Scientist: The target is a PemK family protein from Halobacteria.

Target sequence: MSVERGDVVWSDDPFKDGAAGRPWLVLNDEMHPFGDEQHMAVALSTSGHDAAIPIREADWIDGGTPKRSYVLPWAIHSPQRADVTHRQGRLDAAIVTRTVEQLLAYIEPDE

Starting minibinder: SFFERRSRISEEEGESEEEFYEFLFENFLWYIADDADDDDDAEELAALAAEMAGLLESGDYEELFRKLEEFFDRR

Computed backbone of the complex, before any changes:
């Protein structure tokens, strides 16, 4: 299985008690120094939060989720490639760009 | 639809029948756990999940798919 920026992958959920996994949007590109072994990703959720980025059906290039989902740009995880079990699908580059911009806004210092 | 798009990826990646249905069930579990607030449906959803898990274990994929399709089409 090949995993690239914009892919949504299924892996473990470090934010939940229990064994259930969830989908994660991969944000890193080939500049990642350990990109063959790890990813930089953010969670998808079925619940809309004020800061969540809604995903429309047309935003899926491939695959999807069973119901409407949202990207959570603050819900960061570094899933290991070996723990990725499935590719959920692939999101349009515009969603990835919006996600990265919002994530950076949370951590980039104001100057 | 989700099922059509999921089937396309499954064919492209050469997933076994078991892998395909296991992942559909994982998506169902994610949906009910992530959206659950211990409300009116919690006991019903837990019972449905247990029934689906049994169907997956026994390999009754036709009935499992019918239940998954019915659930997601209603919601």
């Amino acid at each position: 299985m090949s995993v690239e920026r914009g892919d949504v992958v299924w892996s473990d959920d470090p934010f939940k008690d229990g064994a259930a996994g969830r989908p994660w949007l991969v944000l890193n590109d080939e500049m990642h120094p350990f990109g063959d072994e790890q990813h930089m990703a953010v969670a998808l959720s079925t619940s809309g939060h004020d800061a969540a980025i809604p995903i429309r059906e047309a935003d899926w290039i491939d695959g999807g989720t069973p119901k409407r989902s949202y990207v959570l740009p603050w819900a960061i995880h570094s899933p290991q490639r070996a723990d990725v079990t499935h590719r959920q699908g692939r999101l349009d580059a515009a969603i990835v760009t919006r996600t990265v911009e919002q994530l950076l806004a949370y951590i980039e210092p104001d100057e | 639809s989700f099922f059509e798009r999921r089937s396309r990826i499954s064919e492209e990646e050469g997933e076994s029948e078991e892998e395909f249905y296991e992942f559909l069930f994982e998506n169902f579990l994610w949906y009910i756990a992530d959206d659950a607030d211990d409300d009116d449906d919690a006991e019903e959803l837990a019972a449905l999940a247990a029934e689906m898990a049994g169907l997956l274990e026994s390999g009754d994929y036709e009935e499992l798919f019918r239940k998954l399709e019915e659930f997601f089409d209603r919601r």

Colleague: All structures and binding effects here are computational calls from a predicted interface, not measurements.

Scientist: The first mutant has serine in place of the binder's Trp30 and glutamine in place of Asp34. Trp30 rests against the target's Trp10, Arg22, Pro23, Leu44, Ser45, Thr46 and Thr65, while Asp34 forms salt bridges to its Lys16 and Arg22 and hydrogen bonds to Ser45 and Thr46. How does it compare with the parent?

Colleague: It probably underperforms. Ser30 reaches only the target's Trp10 and Gly21 backbone, and Gln34 holds only Thr46. Losing either the broad aromatic surface or the negative charge could be responsible.

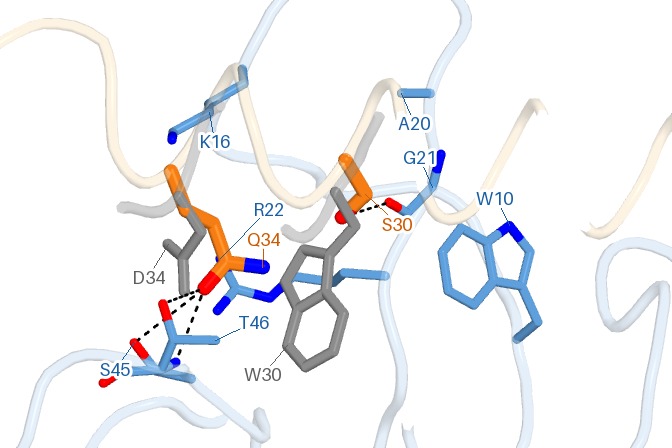
Serine in place of Trp30 and glutamine in place of Asp34 near target Trp10, Arg22 and Thr46, with old side chains gray, new ones orange and target residues blue. The close-ups each come from a single predicted structure, whose polar contacts are dashed; the text follows the consensus of the predictions, so the two can differ.

Scientist: The binder's last residue, Arg75, hydrogen bonds through its backbone to target Lys67. Is phenylalanine in its place a gain or a loss?

Colleague: Seemingly neither, in the predictions. The backbone bond survives, and the ring's added contact with Lys67 apparently brings little.

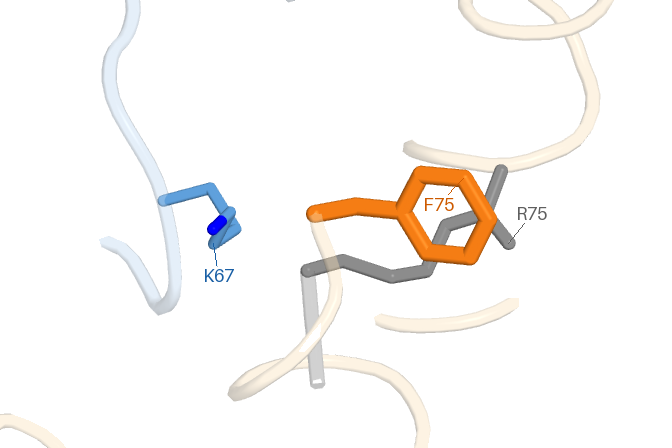
Phenylalanine in place of Arg75, beside target Lys67.

Scientist: Tyr31, in the binder's second helix, leans on target Thr46 and Lys67. Is glutamate in its place an improvement?

Colleague: No, predicted binding is neither better nor worse. Glutamate touches both, adds target Pro66 and hydrogen bonds to the Lys67 backbone, so the ring seems dispensable.

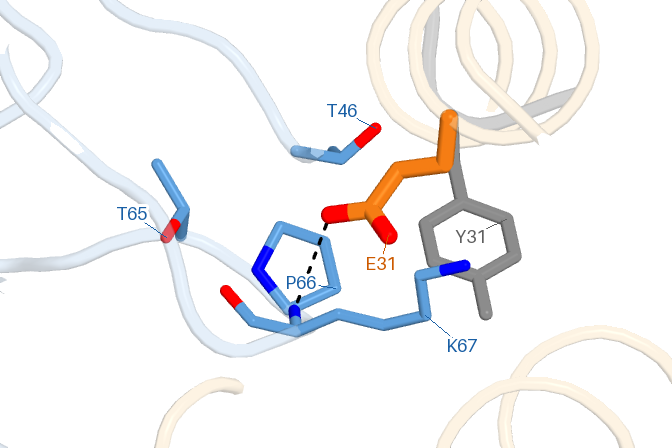
Glutamate in place of Tyr31, with target Thr46, Pro66 and Lys67.

Scientist: Arg6, in the first helix, hydrogen bonds to the backbone of target Arg87. What follows from leucine in its place?

Colleague: Improvement, as modelled. Leucine settles against target Gln88, and the binder's Ile9 now reaches Arg87. Nonpolar packing may suit this spot better than a positive charge beside another arginine. This mutant becomes the parent.

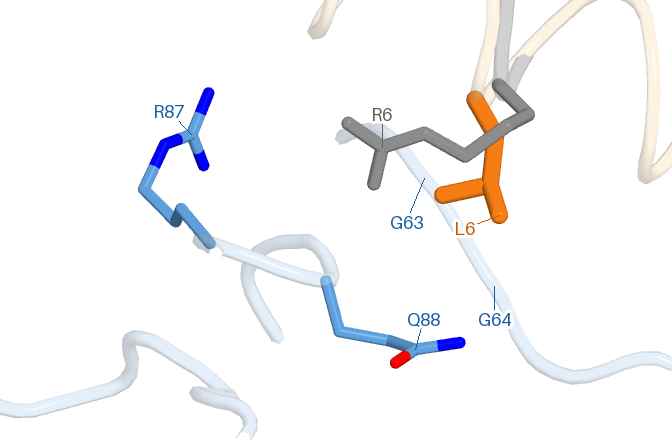
Leucine in place of Arg6, near target Arg87 and Gln88.

Scientist: Next are threonine in place of Phe23 and phenylalanine in place of Asn27, both in the second helix. Phe23 lies against target Trp10, His86 and Gln88; Asn27 touches Pro66 and hydrogen bonds to Gln88. Is recognition compromised?

Colleague: Yes, predicted recognition suffers badly, and the binder has no reliable placement from which to read contacts. A bulky ring at 27 might crowd the interface and forfeit the hydrogen bond, but the pair doesn't separate the causes.

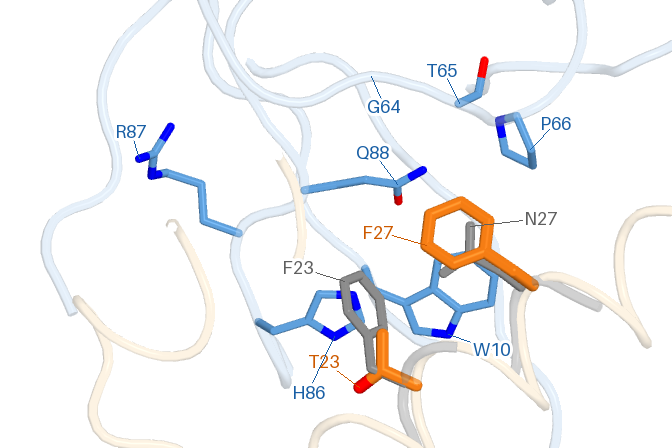
Threonine in place of Phe23 and phenylalanine in place of Asn27, near target Trp10, Pro66, His86 and Gln88.

Scientist: Glu15, in the loop after the first helix, only grazes target Thr85 and His86. With alanine in its place, would binding get stronger?

Colleague: No, it is expected to weaken. Alanine makes no lasting contact, though the binder's Arg8 gains a salt bridge to target Asp62. The contacts don't explain the loss.

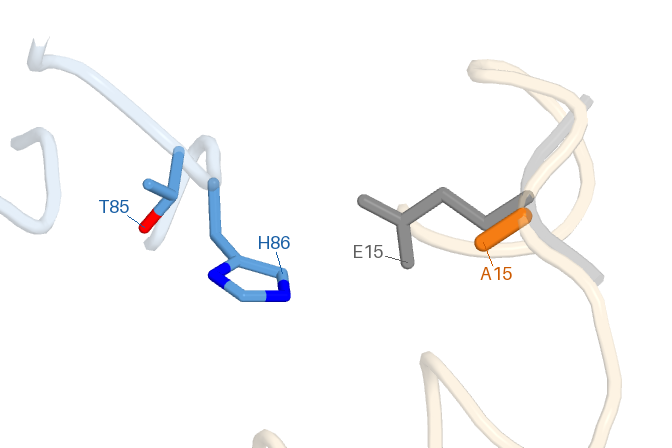
Alanine in place of Glu15, with target Thr85 and His86.

Scientist: Evaluate alanine in place of Glu19 together with leucine in place of Ile32. Both sit in the second helix, where Glu19 brushes target His86 and Ile32 has no consistent partner.

Colleague: The mutant probably falls short of the parent. The contacts are essentially unchanged, so they offer no reason and implicate neither mutation in particular.

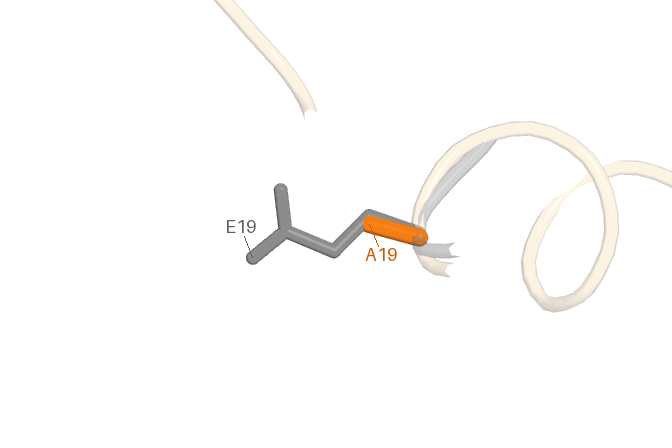
Alanine in place of Glu19, with no target residue near enough to draw.

Scientist: Ile9, in the first helix, nestles against target Asp62 and Arg87. Is glycine in its place a gain or a loss?

Colleague: Seemingly a large loss, with no dependable binding pose predicted. Glycine removes the packing side chain and tends to loosen helices, and either effect could unseat this one.

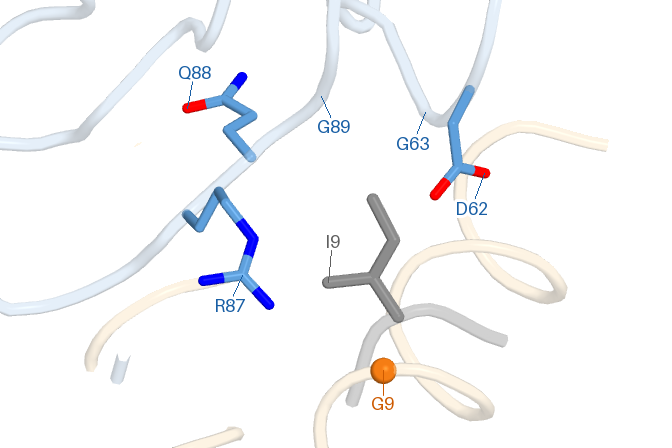
Glycine in place of Ile9, near target Asp62 and Arg87.

Scientist: Ala36, in the loop after the second helix, has no regular target contact. Does glycine in its place improve binding?

Colleague: No, computed binding stays level. Gly36 merely skims target Ser47, and a peripheral loop can plausibly afford the flexibility.

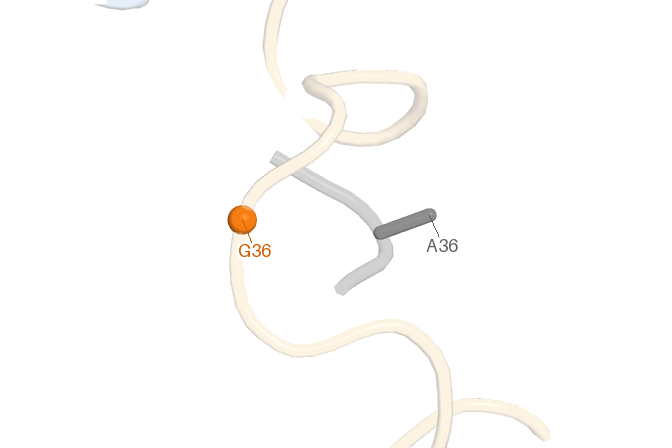
Glycine in place of Ala36, with the old binder laid onto the new pose and no target residue close enough to draw.

Scientist: Back to Phe23, which covers target Trp10, His86 and Gln88. What is your effect for glutamate in its place?

Colleague: None, by prediction. Glu23 keeps only His86, and the binder's Glu13 loses its salt bridge to target Arg87. The ring appears optional, which casts suspicion on position 27 in the earlier pair, although threonine at 23 is untested alone.

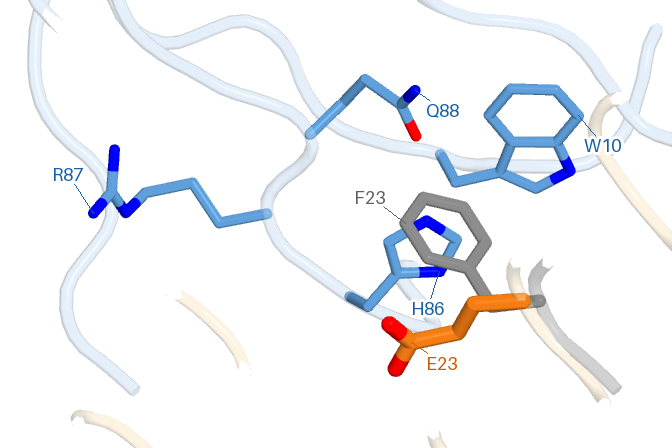
Glutamate in place of Phe23, with target Trp10, His86 and Gln88.

Scientist: In the current parent, Asp34 ends the second helix with a salt bridge to target Arg22 and hydrogen bonds to Ser45 and Thr46. Does glutamate in its place compromise recognition?

Colleague: No, predicted recognition improves. Glu34 keeps Arg22, Ser45 and the Thr46 backbone, giving up the bond to the Thr46 side chain. Its extra length may position the charge more comfortably, though no new contact accounts for the gain. It joins Leu6 in the parent.

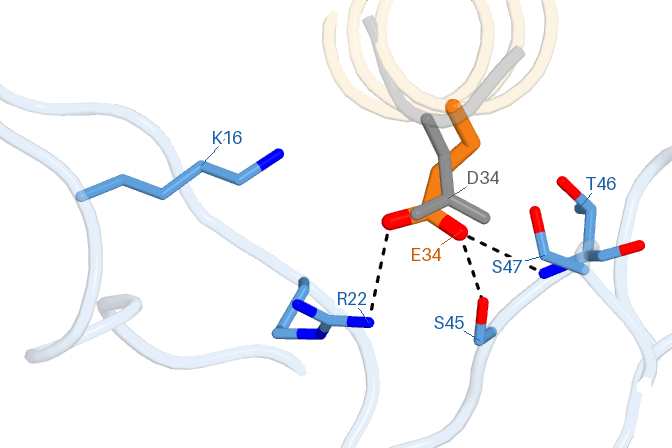
Glutamate in place of Asp34, with target Arg22, Ser45 and Thr46.

Scientist: If the binder carried threonine in place of Glu15, that loop residue at the fringe of target His86, would it bind more strongly?

Colleague: No, modelled binding stays about the same. Threonine has no persistent contact, and the binder's Glu13 and Arg75 stop packing against target Met1 and Lys67, respectively. The charge at 15 seems unnecessary, and why alanine fares worse remains unclear.

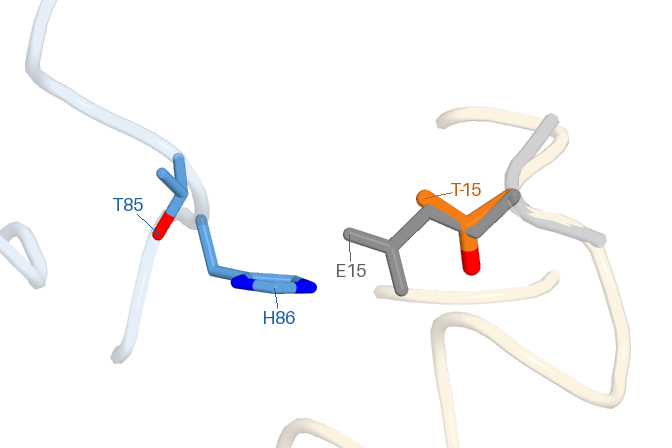
Threonine in place of Glu15, near target Thr85 and His86.

Scientist: Evaluate aspartate in place of Ala33 with asparagine in place of Asp35. Ala33, late in the second helix, has no stable contact, and Asp35, just beyond it, scarcely reaches target Thr46.

Colleague: This mutant probably outperforms the parent. Asp33 forms a salt bridge with target Lys16, Asn35 hydrogen bonds to Thr46, and the binder's Asn27 gains contact with Trp10. The new polar links plausibly extend the interface, though neither mutation can claim the credit alone. Both carry forward.

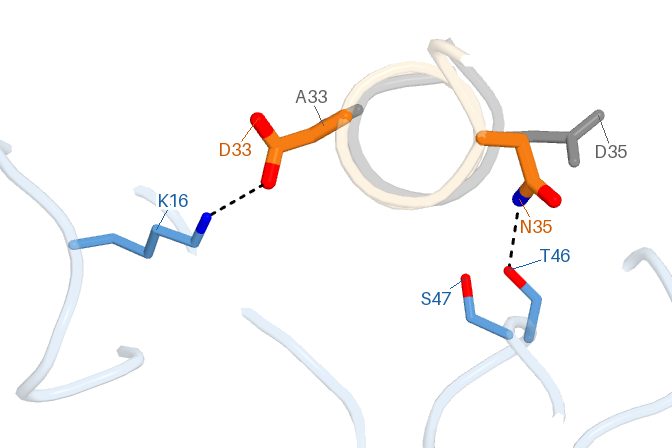
Aspartate in place of Ala33 and asparagine in place of Asp35, with target Lys16 and Thr46.

Scientist: Arg75 still holds target Lys67 through its backbone. Is glutamate in its place a gain or a loss?

Colleague: Seemingly a wash, as computed. The same bond persists and no salt bridge appears. Arginine, phenylalanine and glutamate behave alike, presumably because the backbone does the work.

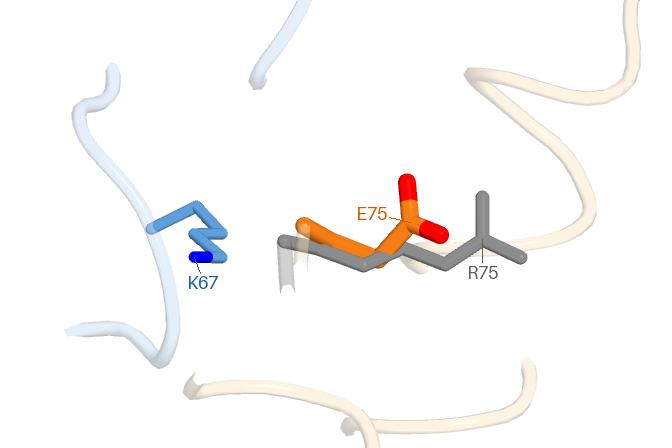
Glutamate in place of Arg75, beside target Lys67.

Scientist: Phe72, in the fourth helix, presses on target Pro66 and Lys67, and its backbone bonds to Lys67. Is aspartate in its place an improvement?

Colleague: No, it is a large predicted regression. Asp72 hardly reaches either residue, the binder's Arg75 loses its bond to Lys67, and its Glu12 and Glu13 lose salt bridges to target Arg87. The ring likely anchors the binder against the proline, which a small charged group cannot do.

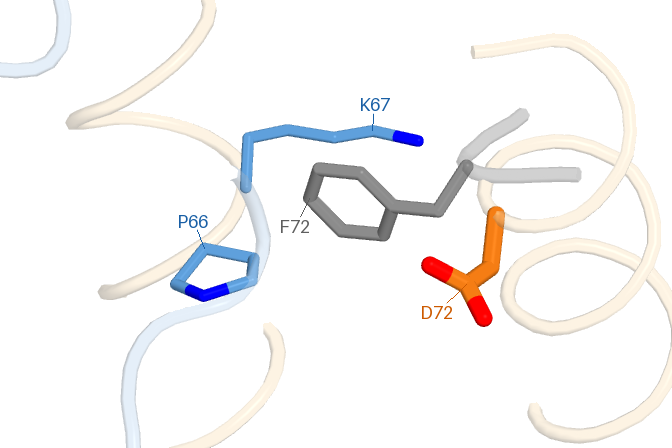
Aspartate in place of Phe72, with target Pro66 and Lys67.

Scientist: Glu13, in the first helix, pairs with target Arg87. What effect does aspartate in its place have?

Colleague: None, the predictions suggest. The shorter acid keeps the salt bridge, perhaps because arginine is flexible. The binder's Asn27 loses contact with target Trp10 at no apparent cost.

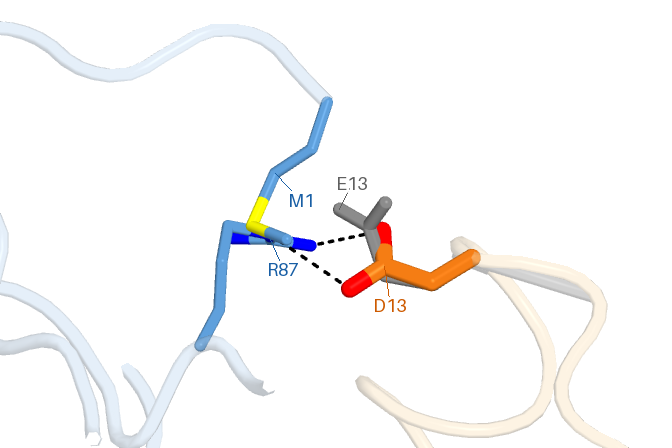
Aspartate in place of Glu13, with target Met1 and Arg87.

Scientist: Phe2, early in the first helix, lies along target Gly64, Thr65 and Pro66. Does methionine in its place compromise recognition?

Colleague: No, recognition is predicted to be unaffected. Methionine covers the same stretch, so a sizeable nonpolar side chain seems sufficient. Elsewhere, the binder's Arg8 gains a salt bridge to target Asp62, while Glu12 lets go of target Arg87 and Trp30 of target Pro66.

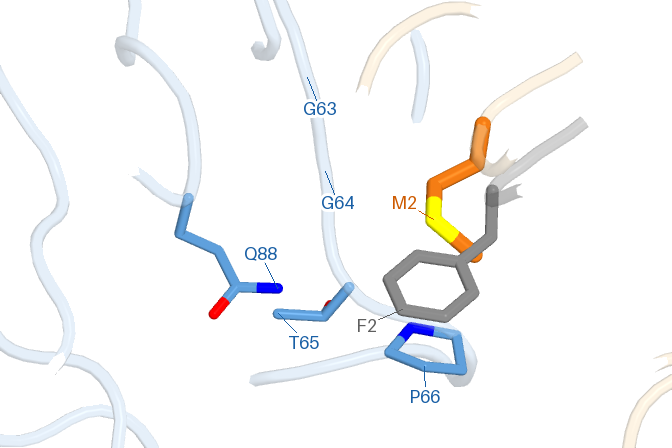
Methionine in place of Phe2, along target Gly64, Thr65 and Pro66.

Scientist: Which design comes out best overall?

Colleague: The one with leucine in place of Arg6, aspartate in place of Ala33, glutamate in place of Asp34 and asparagine in place of Asp35. It is predicted to bind far better than the start, with a confidently modelled interface.

Final sequence: SFFERLSRISEEEGESEEEFYEFLFENFLWYIDENADDDDDAEELAALAAEMAGLLESGDYEELFRKLEEFFDRR

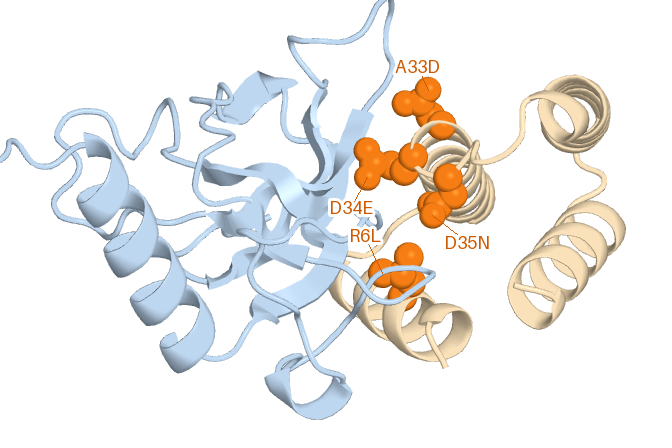
The final complex, with the target pale blue, the binder pale orange and side chains that differ from the start as orange spheres.

Scientist: So what does this target want from a binder?

Colleague: The predictions favor nonpolar anchors: Phe72 on target Pro66 and Lys67, Ile9 on target Asp62 and Arg87, Leu6 on target Gln88, and phenylalanine or methionine at 2 along target Gly64 to Pro66. Trp30 spreads across the patch around target Trp10, and Asn27 bonds to target Gln88. Both look worth keeping, though each is changed only within a pair.

They also favor a polar cluster at the end of the second helix: Asp33 facing target Lys16, Glu34 facing target Arg22 and Ser45, and Asn35 facing target Thr46. Binder positions 13, 23, 31, 36 and 75 tolerate the single mutations tried.

They argue against glycine at 9, aspartate at 72, and the pairs that put serine at 30 with glutamine at 34, or threonine at 23 with phenylalanine at 27. Alanine at 15, and alanine at 19 with leucine at 32, are also disfavored, so a residue with little target contact is not automatically safe to change.